Scientist: The target is a thioredoxin family protein from Cryobacterium.

Target sequence: MDITLQYFDGCPNWKIAAERLALIAAACPGIVVTRRLVENLEDAETIGFRGSPSMLVDGTDLFPDPSASVGLACRIYKTPTGLAGAPTLEQLRDAITTA

Starting minibinder: GLEVRIYRGKKLEFEGGTPLMWINEDVELNAQLVEEDGRLILKFDVPRFDKKTKEAILEMAYSIARQLKISRPKVRVFLDDELIEQ

Predicted complex (target, then binder):
């Protein structure tokens, strides 16, 4: 399973997602995480970037949200404890297991 | 609903919230998304509140509202705690 972490450098929330994905990959040898830096607005529009961080499995968003705008911005996730800049570790585990 | 609170040149403590950045061709915006007492608040501290900055803030706020399924009439905009727009 190949997971792509799409991120934009100005938004700090990707670091939390990257750390959580690293924990999951360390526990599951079949998971490979690759980072994809989104450098500018043109890059974001070309790839359909829906904000930092985004996580894709084989080009499919782990947390599909067609209402999220394509652009160079931070992404918002709903979690059990409220809104956040990244999914919880449990949300990531559940999404990856179901993927 | 979403409250958009804009402060001009005041030092704000952006603590306890989710930091959000938004970049377009004209501006780079930094905000905090905070939940207080069941209210969603998007806070900005900008050096100037000119037309381009206002347009970018509204663009960001409505994009966030759409992601959160909040309709436009439930988005309220305050400048230095005074309601200026819906």
């Amino acid at each position: 399973m190949d997971i792509t972490l799409q991120y934009f450098d100005g938004c700090p929330n990707w670091k939390i997602a990257a750390e959580r994905l690293a924990l999951i990959a360390a526990a599951c040898p079949g998971i490979v995480v690759t980072r994809r830096l989104v450098e500018n607005l043109e890059d974001a529009e070309t790839i359909g970037f829906r904000g930092s961080p985004s996580m894709l499995v084989d080009g499919t968003d782990l947390f599909p949200d067609p209402s999220a705008s394509v652009g160079l911005a931070c992404r918002i996730y709903k979690t059990p404890t409220g809104l956040a800049g990244a999914p919880t570790l449990e949300q990531l585990r559940d999404a990856i297991t179901t993927a | 609903g979403l409250e958009v609170r804009i402060y001009r040149g005041k030092k704000l403590e952006f603590e306890g919230g989710t930091p959000l950045m938004w970049i377009n061709e004209d501006v780079e915006l930094n905000a905090q998304l905070v939940e207080e007492d069941g209210r969603l608040i998007l806070k900005f501290d900008v050096p100037r509140f000119d037309k381009k900055t206002k347009e970018a803030i509204l663009e960001m706020a409505y994009s966030i509202a759409r992601q959160l399924k909040i309709s436009r009439p439930k988005v309220r905009v305050f400048l230095d705690d005074e309601l200026i727009e819906q």

Colleague: All structures and outcomes here are a model's predictions, plausible but unverified by measurement.

Scientist: The binder's T18 rests on target A84, while M21, on the same strand, touches target F8 and G10 and makes a backbone hydrogen bond with C74. Could T18→I + M21→F cost it some grip?

Colleague: Yes, the predicted grip loosens sharply, and no reliable pose emerges. A rigid ring may fit poorly where flexible methionine lay, but either mutation could be responsible.

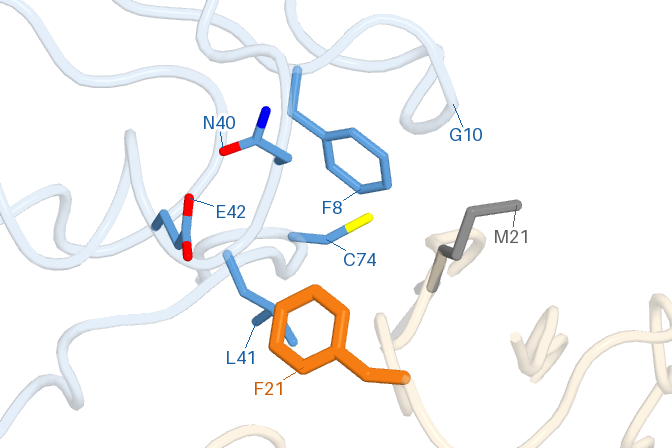
M21→F overlaid on the parent's pose near target F8, G10 and C74, with the old side chain gray, the new one orange and target residues blue. The close-ups each come from a single predicted structure, whose polar contacts are dashed; the discussion ignores those that don't recur across predictions.

Scientist: Would you expect P47→E, in a binder loop with no lasting target contact, to loosen the hold?

Colleague: No, the modelled hold tightens, and this design becomes the parent. The glutamate makes no lasting contact either, so the contacts don't explain the gain.

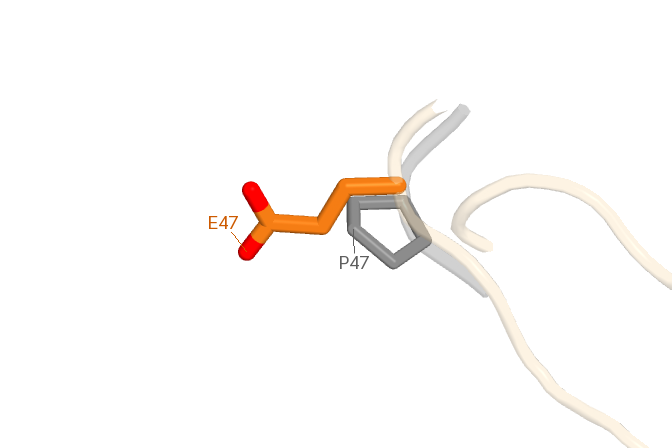
P47→E, with no target residue near enough to draw.

Scientist: Binder I23 lies against target F8 and L72, with a backbone hydrogen bond to L72. Does I23→R outperform the parent?

Colleague: It does, in the prediction, and we keep it. Arginine preserves those contacts and adds a salt bridge to target D9. Its long stem can probably cover the hydrophobic residues while its charged tip reaches the acid.

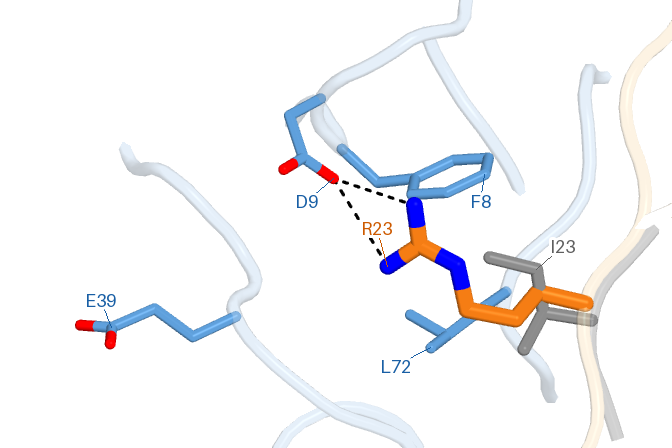
I23→R beside target F8, D9, E39 and L72.

Scientist: Binder T18 touches target A84 and now hydrogen-bonds to L83's backbone, while helix residue I64 contacts target I76. Could T18→V + I64→V weaken the grip?

Colleague: No, the computed grip tightens, so both carry forward. V18 nestles against target L83 and A84, V64 still meets I76, and binder Q67 gains a hydrogen bond to I76's backbone, though two contacts elsewhere disappear. Compact hydrophobic groups may suit this patch, but the credit can't be divided.

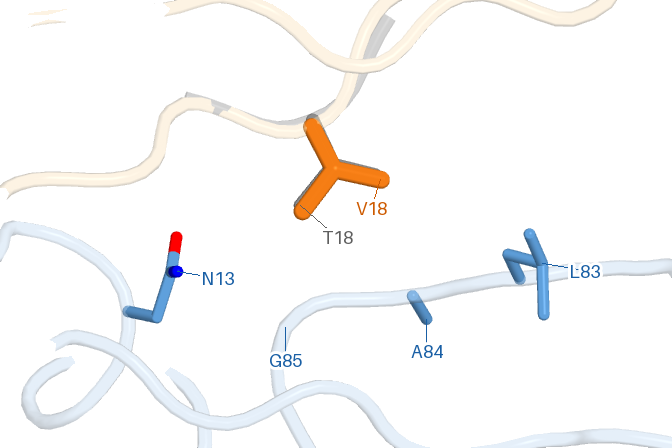
T18→V near target L83, A84 and G85.

Scientist: Would you expect V18→F, replacing that valine against target L83 and A84, to loosen the hold?

Colleague: Yes, it is predicted to loosen, so valine stays. The ring reaches target I76 and G85 as well, but extra contact need not mean a better fit. The site may favor something smaller.

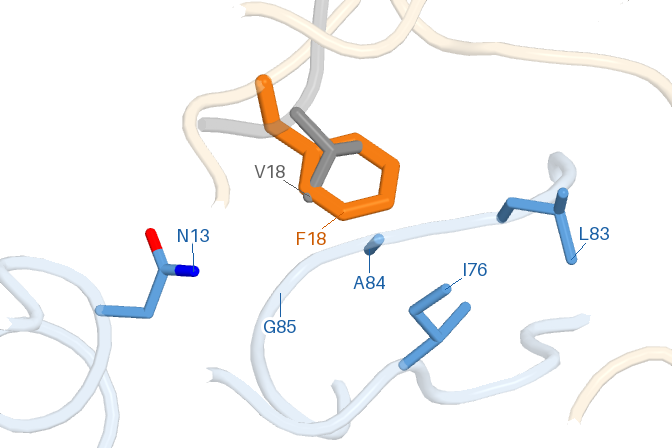
V18→F among target I76, L83, A84 and G85.

Scientist: With binder V18 on that same patch and R23 on target F8 and L72, does V18→R + R23→L beat the parent?

Colleague: No, it is predicted to fall far short, with no dependable pose. A long, charged residue may be unwelcome beside target L83, though losing the arginine at 23 could also matter.

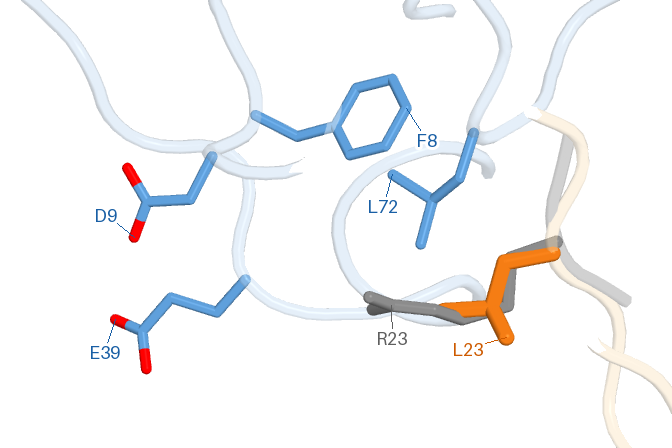
R23→L near target F8, D9, E39 and L72.

Scientist: L68, on the binder's helix, contacts target I76 and L83. Could L68→E cost some grip?

Colleague: Yes, a great deal in the model, and leucine stays. Glutamate still touches L83 but loses I76. Placing a charge against these hydrophobic side chains probably sheds its water without compensation.

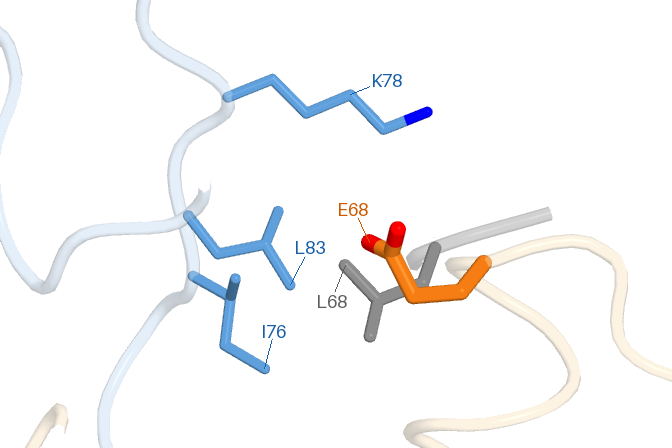
L68→E beside target I76, K78 and L83.

Scientist: Binder S63, also on the helix, only grazes target S69. Would you expect S63→N to loosen the hold?

Colleague: No, the predicted hold tightens, giving a new parent. Asparagine hydrogen-bonds to both the backbone and side chain of S69, plausibly because its amide reaches farther than serine's hydroxyl.

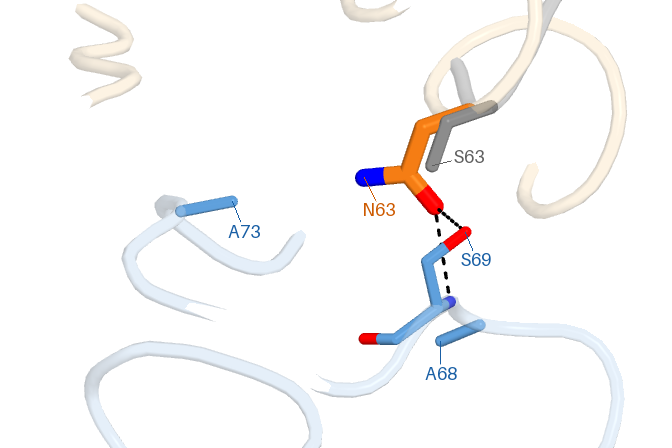
S63→N near target A68, S69 and A73.

Scientist: Binder L40 touches target L83, and R66 hydrogen-bonds to target S69 and the backbone of S67. Does L40→I + R66→T outperform the parent?

Colleague: Yes, it is computed to bind better, and both are kept. I40 stays on L83, but T66 merely brushes S67, binder N63 loses its bonds to S69, and V18 slips off L83. The contacts don't account for this gain.

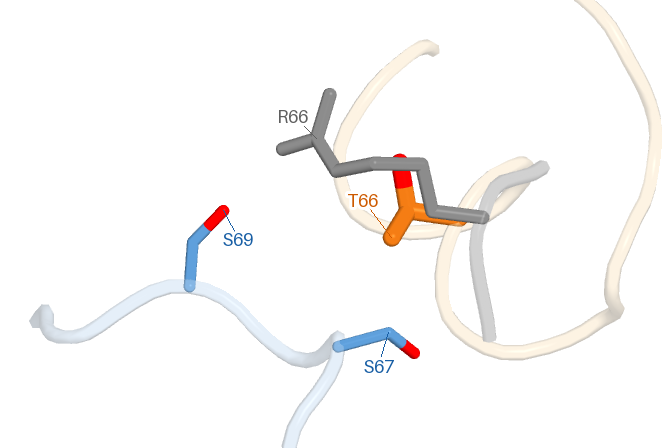
R66→T beside target S67 and S69.

Scientist: L20, on the binder's contacting strand, sits against target C74 and I76. Could L20→A weaken the grip?

Colleague: Yes, the modelled grip loosens greatly, so leucine remains. Alanine hardly reaches C74 and misses I76, and binder Q67 loses contact with target R75. The shorter side chain likely leaves a hydrophobic gap.

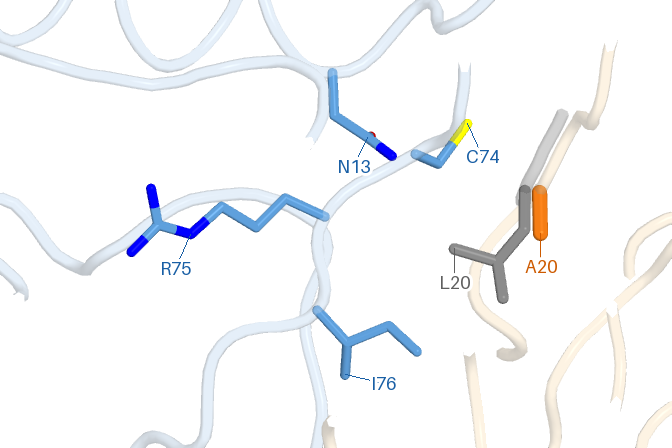
L20→A near target C74, R75 and I76.

Scientist: In this parent, binder R23 touches target L72 and bonds to its backbone, without a steady salt bridge. Would you expect R23→Q to loosen the hold?

Colleague: Yes, it loosens in the prediction, and arginine stays. Glutamine keeps both contacts and touches target F8 too, so the contacts offer no explanation. Perhaps positive charge helps near target D9 and E39 even without a fixed pairing.

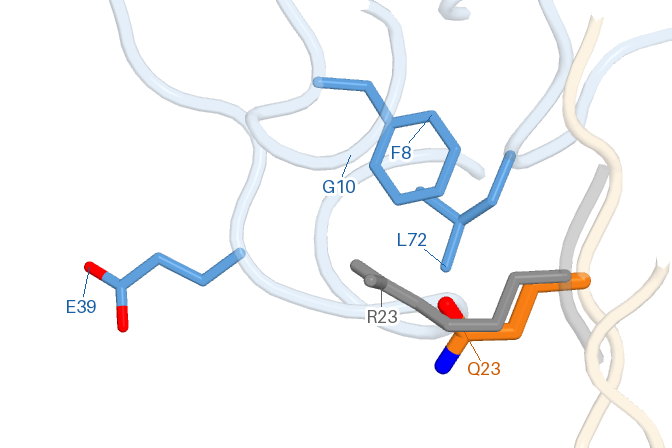
R23→Q near target F8, E39 and L72.

Scientist: Besides R23 on target L72, the binder's loop residue K69 forms a salt bridge with target D65 and a hydrogen bond with S67. Does R23→W + K69→H improve on the parent?

Colleague: No, predicted binding is far weaker. Tryptophan lies on F8 and L72 but loses the backbone bond, while histidine, shorter than lysine and mostly neutral, only skims D65, S67 and K78. Either loss could be to blame.

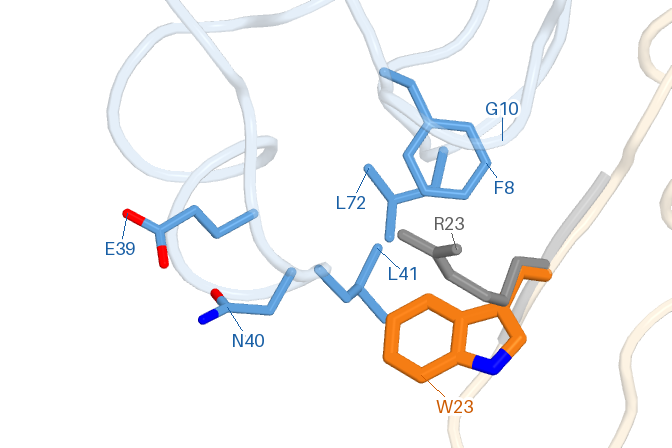
R23→W among target F8, E39, L41 and L72.

Scientist: Binder V18 now contacts just target A84. Could V18→E cost some grip?

Colleague: Yes, the computed grip loosens, and we keep valine. Glutamate retains A84 and hydrogen-bonds to target G85's backbone, but that may not repay bringing a larger, charged group onto a nonpolar patch.

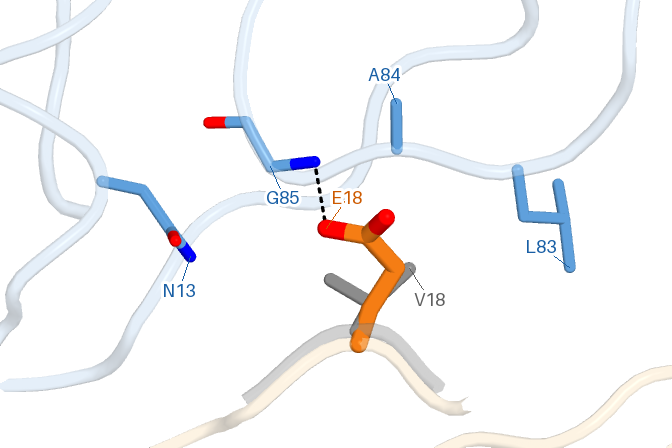
V18→E beside target L83, A84 and G85.

Scientist: Binder strand residue E35 rests on target L83, and K69 holds target D65 and S67. Would you expect E35→W + K69→V to loosen the hold?

Colleague: Yes, markedly, the model suggests. Tryptophan finds no stable contact, and valine just grazes target K78. Binder L33 and I40 leave L83 as F14 and V18 move onto it. Losing the salt bridge plausibly hurts, but again the lysine isn't changed alone.

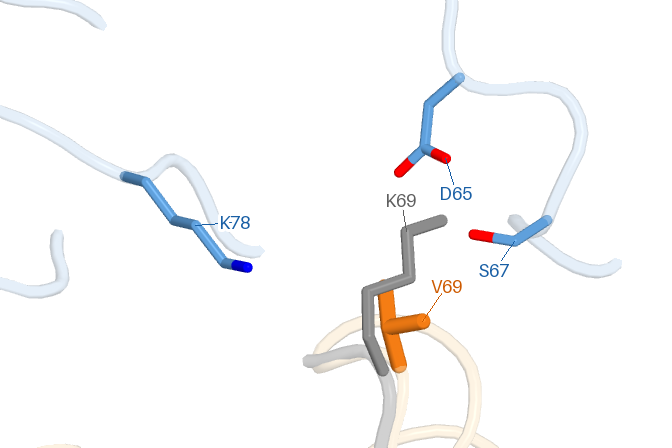
K69→V near target D65, S67 and K78.

Scientist: Q67, on the binder's helix, hydrogen-bonds to the backbones of target C74 and I76 and lies against R75 and I76. Does Q67→I outperform the parent?

Colleague: No, it is expected to bind much worse. Isoleucine makes only glancing contacts, and binder L68 loses target I76. With no amide, it probably leaves those target backbone groups unsatisfied.

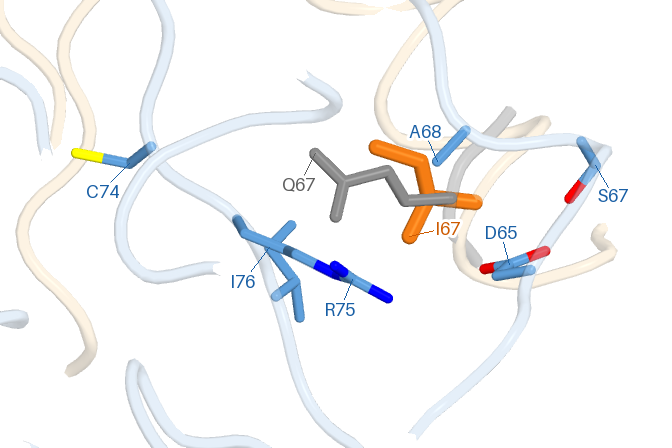
Q67→I near target C74, R75 and I76.

Scientist: Binder M21 covers target F8 and G10 and pairs with C74's backbone, while R23 pairs with L72's. Could M21→N + R23→N weaken the grip?

Colleague: Yes, the predicted grip loosens drastically. N21 touches target G10 and C11, N23 scarcely meets F8 and L72, and both backbone bonds vanish. Asparagine is short, polar and a poor strand former, so the pair may unsettle this strand.

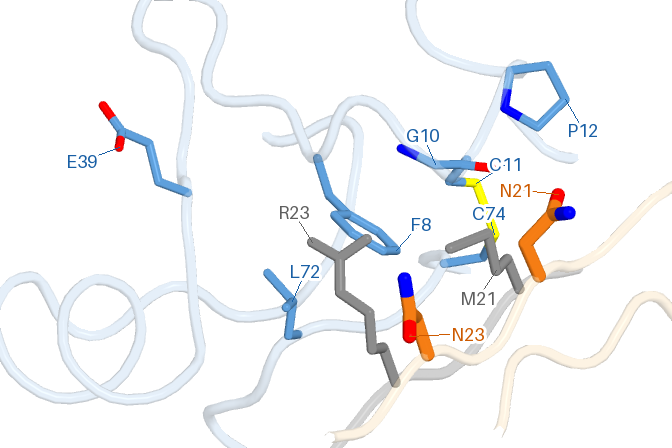
M21→N + R23→N near target F8, G10, C11, L72 and C74.

Scientist: Would you expect E35→D, at the binder glutamate resting on target L83, to loosen the hold?

Colleague: Yes, severely in the prediction, with no trustworthy pose. The charge is unchanged, so the missing methylene may matter, either for reaching L83 or because aspartate suits strands less well.

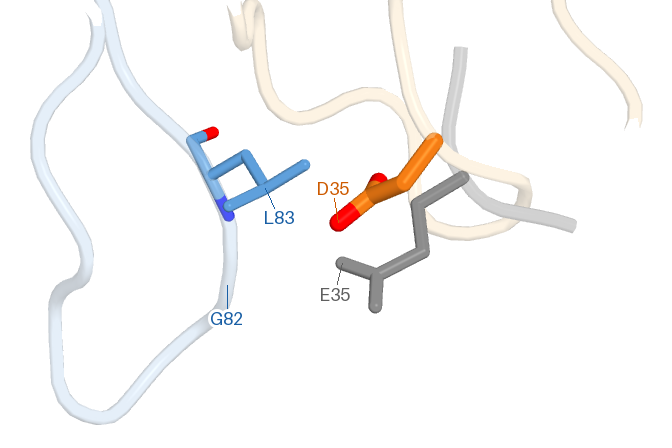
E35→D overlaid on the parent's pose beside target G82 and L83.

Scientist: Which design is best overall?

Colleague: The one carrying T18→V + I23→R + L40→I + P47→E + S63→N + I64→V + R66→T. It is predicted to bind far better than the start, with a confidently modelled interface.

Final sequence: GLEVRIYRGKKLEFEGGVPLMWRNEDVELNAQLVEEDGRIILKFDVERFDKKTKEAILEMAYNVATQLKISRPKVRVFLDDELIEQ

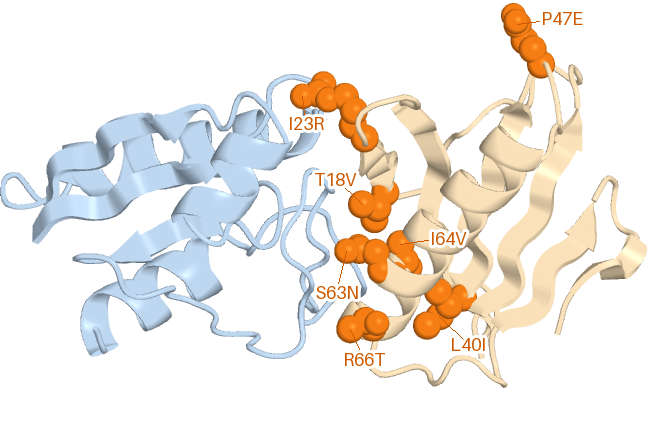
The final complex, with the target pale blue, the binder pale orange and side chains that differ from the start as orange spheres.

Scientist: So what does this target want from a binder?

Colleague: The predictions favor a strand spanning binder positions 18 to 23, with backbone bonds to target N13, C74 and L72. Along it they favor compact valine at 18, leucine at 20 against target C74 and I76, and arginine at 23. P19, M21 and W22 cover target P12, F8 and A73 respectively, though none is varied alone.

Target I76 and L83 appear to want hydrophobic cover, supplied by binder L33, I40, V64 and L68, with E35 alongside. Binder Q67 offers an amide to the target's backbone, and K69 a positive charge to target D65, although the case for lysine rests on paired mutations. E47 and N63 are also favored, without lasting contacts in the final design.

The predictions argue against bulk or charge at 18, charge at 68, shortening 20 or 35, swapping the amide at 67 for a hydrophobic group, and disrupting the strand's backbone bonds.